Side-chain recognition between a nanobody and a staphylococcal head-tail adaptor

The target is a putative head-tail adaptor from Staphylococcus, possibly a single domain of it: MFLEEFPHTITVERKAVTVDHTAYPPKEVTKISSEMMKAFMDTPTTSQLADFKAIGVELSSMLFVPYGADIRRTDIIIYDDVKYKLNGDLEDQGRQHEIYRVPLIRA

The starting binder is a nanobody: QLQLVESGGGLVQAGGSMRLSCAASGSIGYYDMGWHRQAPGKQRELVAAILGGLTLYDDSVKGRFTISRDNTKNTVYLQMNSLKVEDTAVYYCARRDYSGGKYKDYWGQGTQVTVSS

This is the structural model for those sequences.
Amino acid sequence: MFLEEFPHTITVERKAVTVDHTAYPPKEVTKISSEMMKAFMDTPTTSQLADFKAIGVELSSMLFVPYGADIRRTDIIIYDDVKYKLNGDLEDQGRQHEIYRVPLIRA
Amino acid sequence: QLQLVESGGGLVQAGGSMRLSCAASGSIGYYDMGWHRQAPGKQRELVAAILGGLTLYDDSVKGRFTISRDNTKNTVYLQMNSLKVEDTAVYYCARRDYSGGKYKDYWGQGTQVTVSS
């Protein structure tokens, strides 16, 4: 019997730059969107499951999400009111198409 | 079942260098890989890791140790330079998978590194 694989809820905040054609001359406009998704956040304060959490200040969390989750390199991850940046690329564990993994650092 | 076999340990004088190898019976690419060590009377501790392309090091070894891997040979390396007596330990290679709500760890049998002054 397995535990719940993605027991946490994160918010993925995405910045998009578009052009406002109602302005003359046209100008850049920044839009921020957010989307919630299920994940596993392995943080120093919430996990007994990760021996790696004790290594230095370069790693604030490991994030695990279902394969195919729409997370981009520049997205901001929000969990428990803390903002994180990706500290690497999403990596498909073993190329098995089951779970993405990515290290995070506090923004 | 994945097997990990460490080699390259032995006796070395302080200030010397040594490279450890970890040969895997299966794929190590796109997995979290690490080197741990256990000195006599101490708990096993993480020394270096590759996590999603990020390399991390314990503060006591930064600038002296380098973790790397060769996916074509299914081998992980630990290059250890400027060795100190306190680096004396059994060194273990590990792979950590996440699945089904928990971690699963695969460990090698270890290789002894002894640093003499």

The site combines a hydrophobic patch around target Phe52 and Ile55, the rings of Phe40 and Phe64, and a polar loop from Glu91 to Gln96. Target Glu5 and Arg101 add charged groups. The binder meets this surface mainly with its three variable loops, CDR1, CDR2 and CDR3. Numbering is sequential along each chain and follows no antibody scheme. All structures and effects described here come from computation, not from experiment.

The starting design is the initial running best, and the first variant adds L51F, L54H and Y57L in CDR2. Binder Leu51 lies against target Phe52 and Met62, Leu54 against Asn87 and Pro103, and Tyr57 grazes Ile55. The variant scores far below the start. Binder Phe51 trades target Phe52 for Leu59, and binder Tyr30 loses its hydrogen bonds, suggesting a disturbance that spreads beyond CDR2.

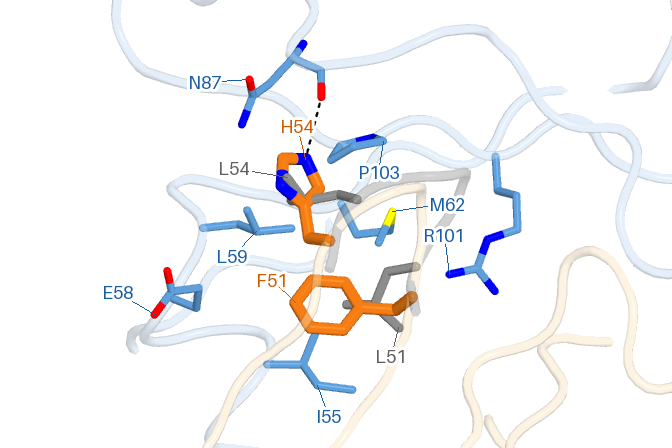
L51F and L54H near target Leu59, Met62 and Pro103, with old side chains gray, new ones orange and target residues blue. The close-ups each come from a single predicted structure, whose polar contacts are dashed; the text goes by what most predictions agree on, which may be fewer bonds.

G53R, Y57R and G101L replace binder residues with little contact: Gly53 has no steady partner, Tyr57 grazes target Ile55, and Gly101 skims target Leu3 to Glu5. The combination is computed to be strongly unfavorable. No reliable binding geometry emerges, and the responsible substitution cannot be identified.

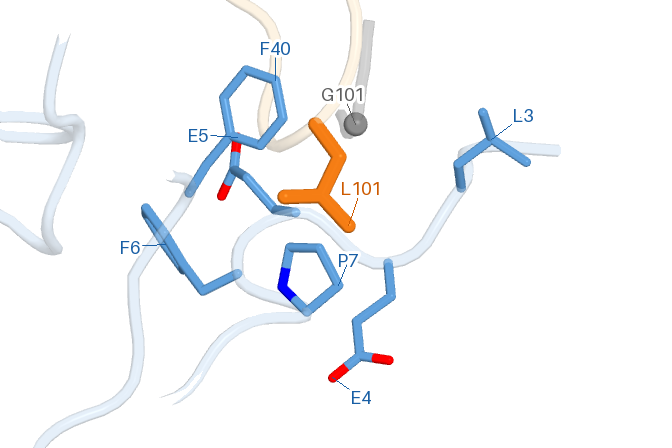
G101L overlaid on the earlier pose, near target Glu4, Glu5 and Phe40.

Another variant combines L56S, Y103S and K104R. Binder Leu56 rests on target Ile55, Glu58 and Leu59. Binder Tyr103 meets target Phe40, Leu49 and Phe64 and hydrogen-bonds to Asp42, while binder Lys104 has no lasting contact. Binding is predicted to weaken greatly. The binder's placement becomes uncertain, plausibly because serines cannot replace two large packing surfaces.

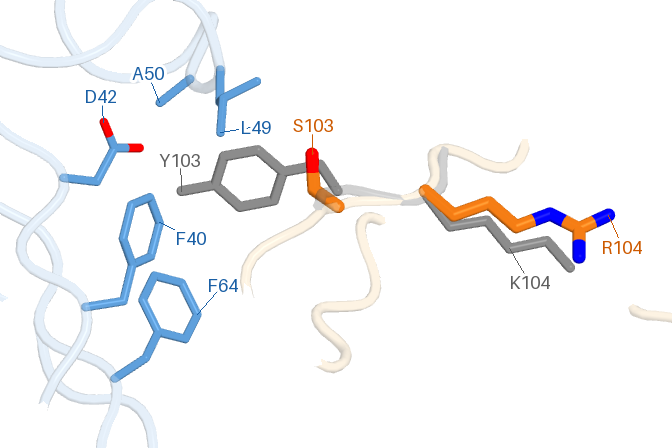
Y103S and K104R overlaid on the earlier pose, near target Phe40, Asp42 and Phe64.

D32E lengthens binder Asp32, a CDR1 residue that forms a salt bridge with target Arg101 close to the like-charged target Glu91. It comes out far behind in the prediction, without a dependable pose. Since the charge is conserved, the reach of the carboxylate probably matters.

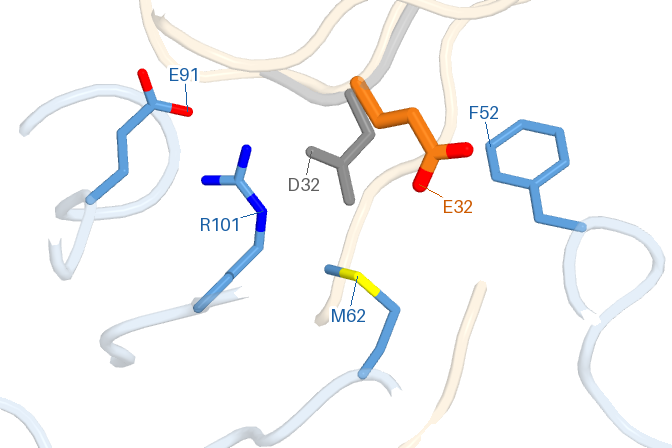
D32E overlaid on the earlier pose, near target Glu91 and Arg101.

Y31F removes the hydroxyl from binder Tyr31, which lies along target Gln93 and Gly94. This is predicted to be very harmful, and the complex is left poorly defined. The hydroxyl makes no evident hydrogen bond to the target, so the contacts do not explain the loss.

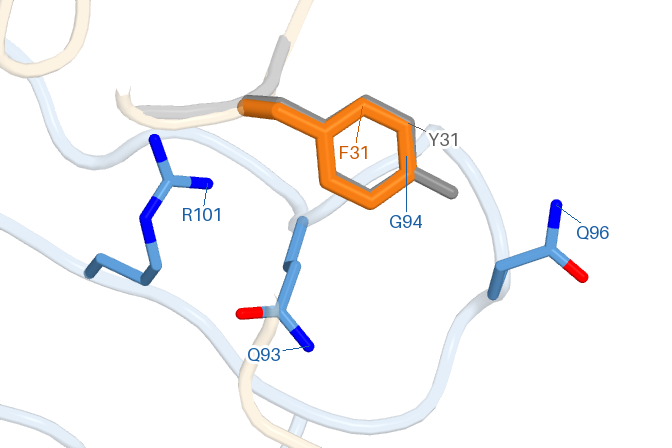
Y31F overlaid on the earlier pose, beside target Gln93 and Gly94.

G29S gives a side chain to binder Gly29, which has no regular target partner. The variant scores below the running best. The serine only brushes target Gly94, while binder Leu46 and Leu56 lose their packing against target Ile55, perhaps through an indirect change in how the binder sits.

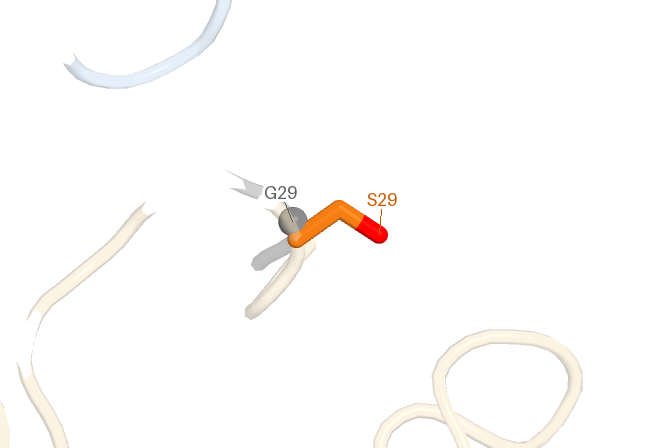
G29S, with no target residue close enough to draw.

Y30V shortens binder Tyr30, which contacts target Glu91, Gly94 and Arg95 and hydrogen-bonds through its backbone to Gly94 and Arg101. The computed effect is highly unfavorable, with no trustworthy arrangement of the chains. A short, branched valine may be unable to cover this target loop.

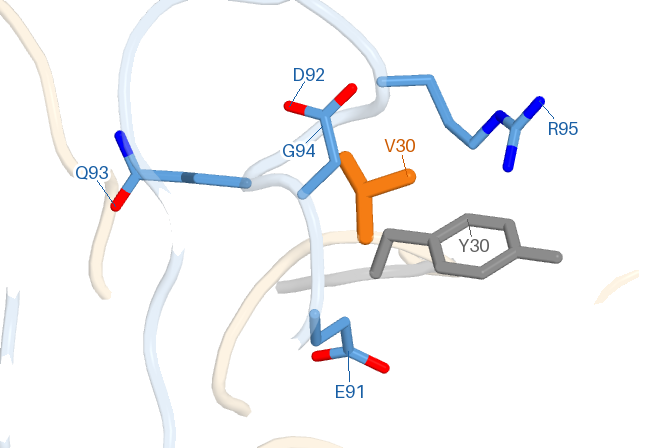
Y30V overlaid on the earlier pose, against target Glu91 to Arg95.

G52L, L54H and S99R are next applied to the starting design. Binder Gly52 only skirts target Glu91, Arg101 and nearby residues, Leu54 rests on target Asn87 and Pro103, and Ser99 grazes target Glu5 and Ile99. The set is predicted to strengthen binding, and all three substitutions enter the running best. In a shifted pose, binder Leu52 nestles against target Phe52, Val57 and Arg101, His54 meets target Ile55, and Arg99 forms a salt bridge with target Glu5. Both hydrophobic burial and charge pairing could contribute, and this variant does not separate them.

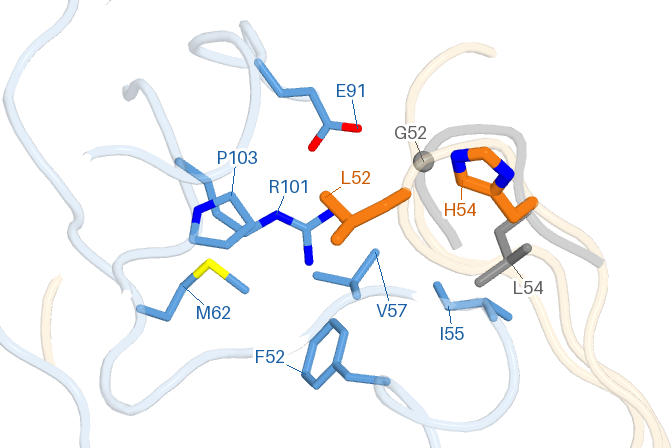
G52L and L54H near target Phe52, Ile55 and Val57, with the old binder overlaid on the new pose.

D32E is repeated on this background, where binder Asp32 still pairs with target Arg101. It scores far below the running best and again lacks a credible pose. The extra methylene appears to suit the shifted interface no better.

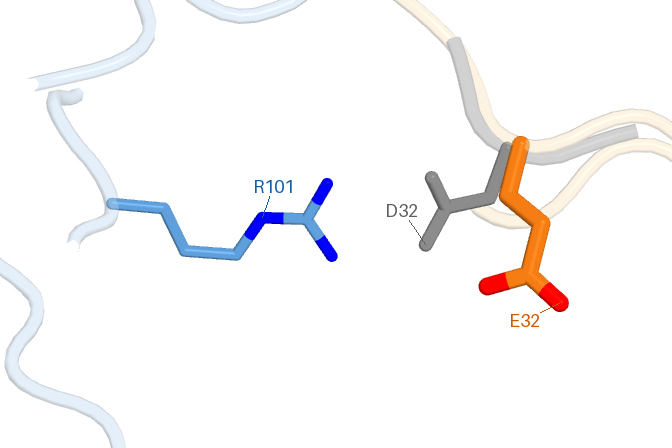
D32E overlaid on the earlier pose, beside target Arg101.

H54G removes the side chain of binder His54, which leans on target Ile55 from CDR2. The substitution is predicted to be harmless but no help, and the running best keeps its histidine. Glycine hardly reaches the isoleucine, so this contact seems to contribute little, and the histidine ring is unlikely to be the source of the earlier gain.

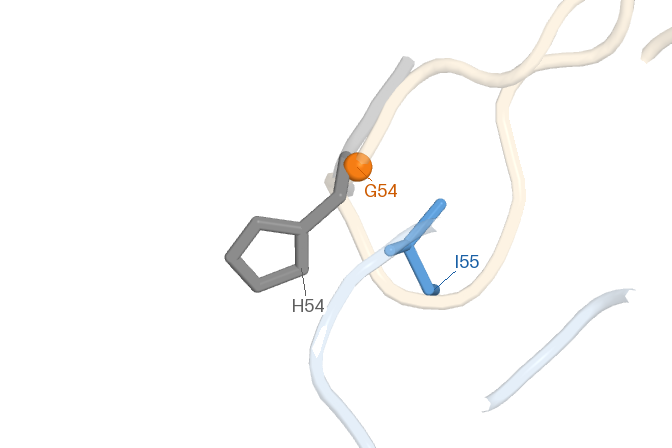
H54G beside target Ile55.

The next variant joins D32E with L52G and L56E, altering the salt bridge to target Arg101, binder Leu52 on the hydrophobic patch, and binder Leu56, now against target Asp51 and Ile55. The prediction puts it far behind, with no settled geometry. D32E alone could account for this, although lost packing and an acid near target Asp51 may add to the cost.

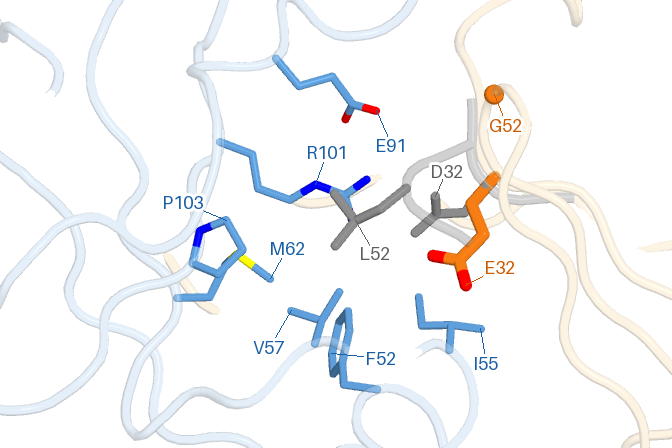
L52G and D32E overlaid on the earlier pose, near target Phe52, Val57 and Arg101.

G101L now appears alone. Binder Gly101, in CDR3, shares a backbone-to-backbone hydrogen bond with target Glu5. The substitution is computed to be favorable and joins the running best. Binder Leu101 keeps the hydrogen bond and lays its side chain against target Glu5 and Phe40, while binder Lys102 also settles against Glu5. The likely benefit is added nonpolar contact with the phenylalanine ring at no cost to the backbone pairing. The poor result when G101L accompanied G53R and Y57R may therefore reflect those arginines or the different background.

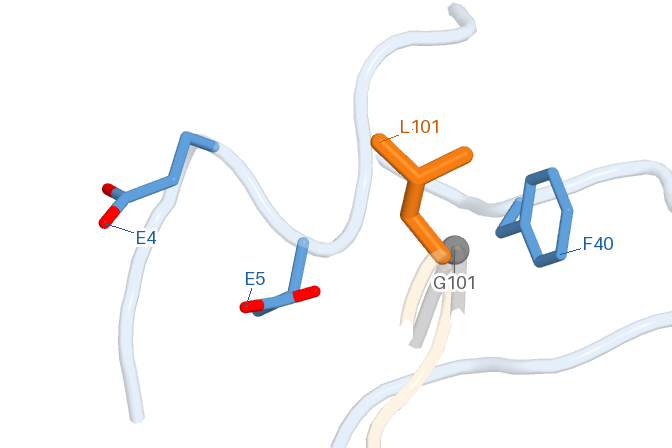
G101L beside target Glu4, Glu5 and Phe40.

L52G by itself restores the original glycine in place of binder Leu52, which sits among target Phe52, Val57 and Arg101. The reversion is predicted to weaken binding sharply, and the binder no longer finds a well-defined position. This isolates the leucine as important to the running best, probably because it fills space between two hydrophobic side chains and the arginine that glycine leaves empty.

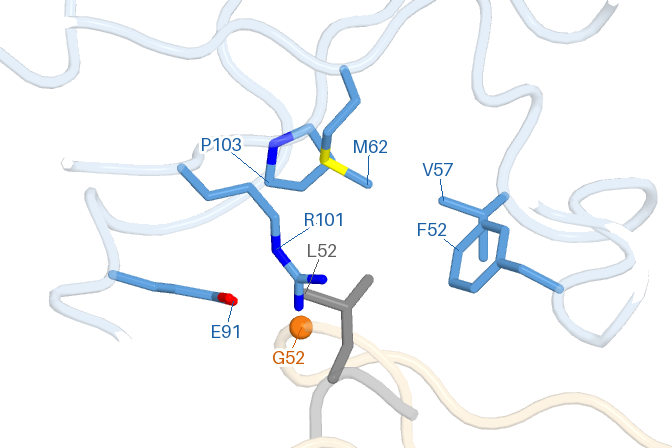
L52G near target Phe52, Val57 and Arg101.

Y30H, D97Y and R99L change CDR1 and CDR3 together. Binder Tyr30 lies along target Gly94 and Arg95, with a hydrogen bond to each. Binder Asp97 just reaches target Gln93, and binder Arg99 by now only grazes target Met1, Phe2, Glu5 and Ile99. The variant scores far below the running best. Yet binder His30 preserves the tyrosine's contacts, Tyr97 meets target Gln93 and hydrogen-bonds to Glu98, and Leu99 rests on target Phe2 and Ile99. Packing is lost between binder Tyr31 and target Gln93, and between binder Leu101 and target Glu5, but the contacts do not readily explain so large a drop.

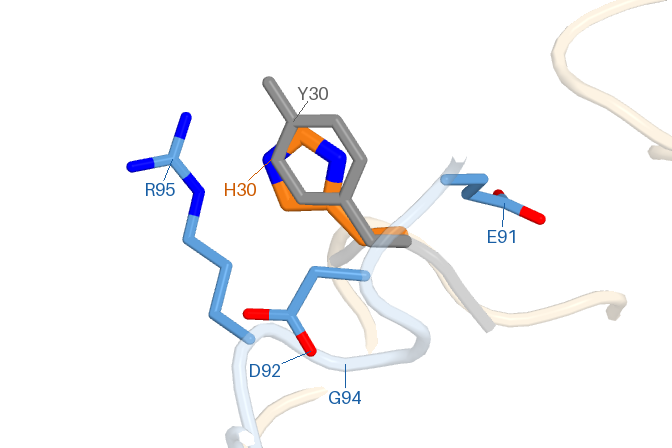
Y30H beside target Glu91, Gly94 and Arg95.

H54S, G100R and L101G follow. Binder His54 touches target Ile55, Gly100 skims target Glu5, Phe40 and neighboring residues, and Leu101 engages target Glu5 and Phe40. The combination is computed to be unfavorable. Binder Ser54 still meets target Ile55, and Arg100 gains packing and a backbone hydrogen bond with target Glu5, but Gly101 makes only glancing contact and binder Lys102 no longer rests on Glu5. Loss of Leu101 is the likeliest cause, given its benefit alone, though the arginine may share in the effect.

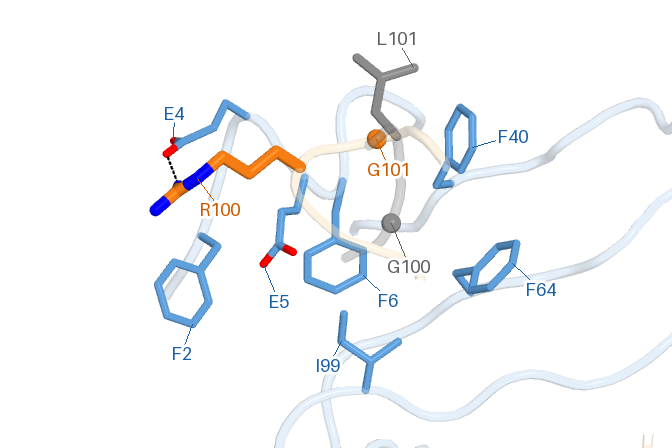
L101G and G100R near target Glu5, Phe40 and Phe64.

L52G, R99S and L101G return three binder positions to their starting residues. They remove Leu52 from target Phe52, Val57 and Arg101, Arg99 from the vicinity of target Glu5, and Leu101 from target Glu5 and Phe40. The variant comes out far behind in the prediction. Binder Ser99 hydrogen-bonds to target Glu5 and Tyr103 to target Asp42, but both glycines make scant contact, and binder Leu51 comes away from target Phe52 and Ile55. The added polar contacts apparently cannot make up for the lost hydrophobic packing.

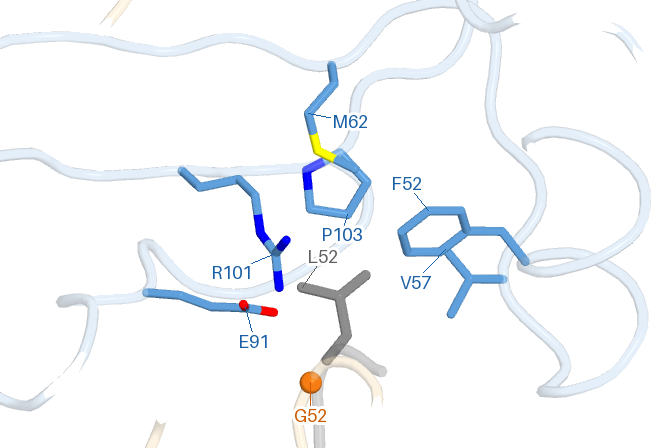
L52G near target Phe52, Glu91 and Arg101.

H54S alone exchanges the ring of binder His54, against target Ile55, for a small polar side chain. It scores about level with the running best and is not carried forward. The serine keeps the contact with the isoleucine. Together with the glycine result, this suggests a tolerant position in the shifted pose.

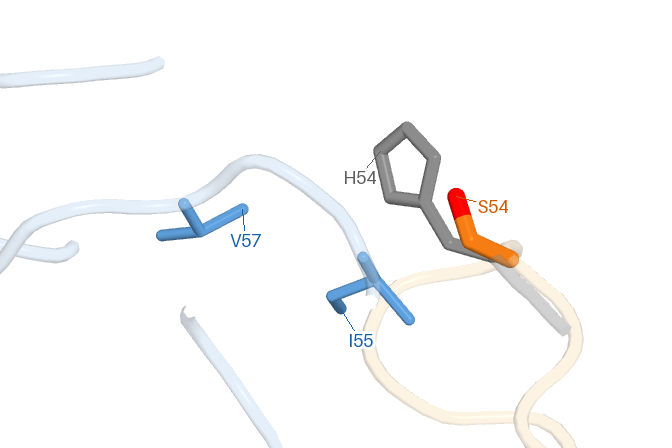
H54S near target Ile55 and Val57.

L56K puts a positive charge in place of binder Leu56, which lies on the target helix at Asp51 and Ile55. It is predicted to be harmful. The lysine touches both residues and adds a salt bridge with target Asp51, so the contacts alone do not account for the result. An exposed ion pair may repay too little of the cost of desolvation, and leucine may be the better partner for the isoleucine.

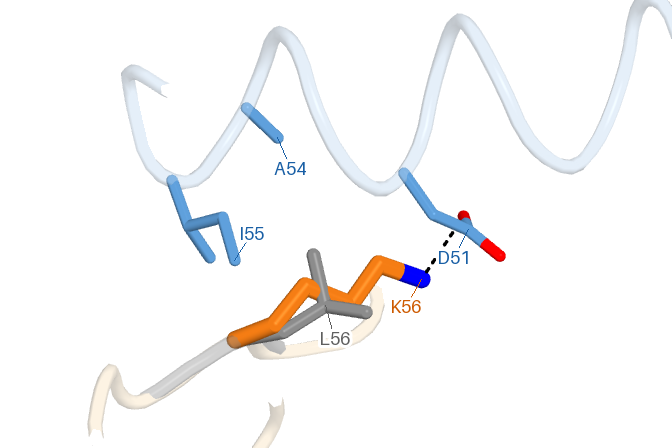
L56K beside target Asp51, Ala54 and Ile55.

The overall best design carries G52L, L54H, S99R and G101L, scores far above the start and has a confidently predicted interface: QLQLVESGGGLVQAGGSMRLSCAASGSIGYYDMGWHRQAPGKQRELVAAILLGHTLYDDSVKGRFTISRDNTKNTVYLQMNSLKVEDTAVYYCARRDYRGLKYKDYWGQGTQVTVSS

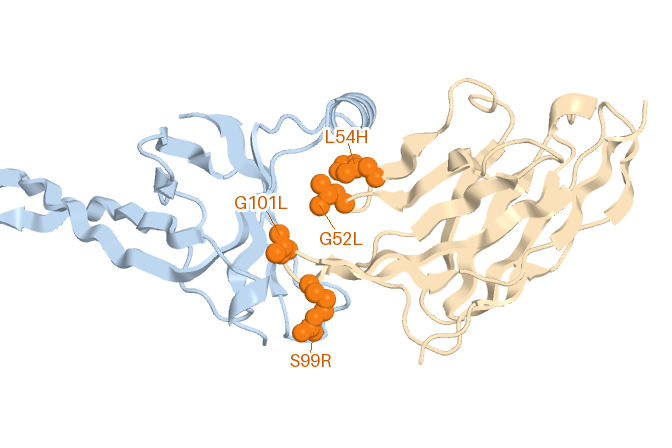
The final complex, with the target pale blue, the binder pale orange and the side chains that differ from the start as orange spheres.

For this target, the predictions favor leucines on two hydrophobic areas. In CDR2, binder Leu52 fits against target Phe52, Val57 and Arg101, supported by binder Leu51 and Leu56 on the helix that bears target Phe52 and Ile55. In CDR3, binder Leu101 covers target Phe40 while its backbone pairs with target Glu5, and binder Tyr98, which is never varied, lies against target Phe64 and Arg101. The predictions also favor leaving CDR1 as it starts, with binder Tyr30 and Tyr31 along target Gln93 to Arg95 and the short acid Asp32 paired with target Arg101.

Binder position 54 accepts histidine, serine or glycine about equally, and the separate worth of binder Arg99 is unresolved. The single substitutions that the predictions disfavor in the binder are glutamate at 32, glycine at 52, valine at 30 and phenylalanine at 31, all strongly, and serine at 29 and lysine at 56 less severely. Where a variant gives up one of the interface leucines and gains a hydrogen bond or salt bridge, the predictions here prefer the design that keeps the leucine.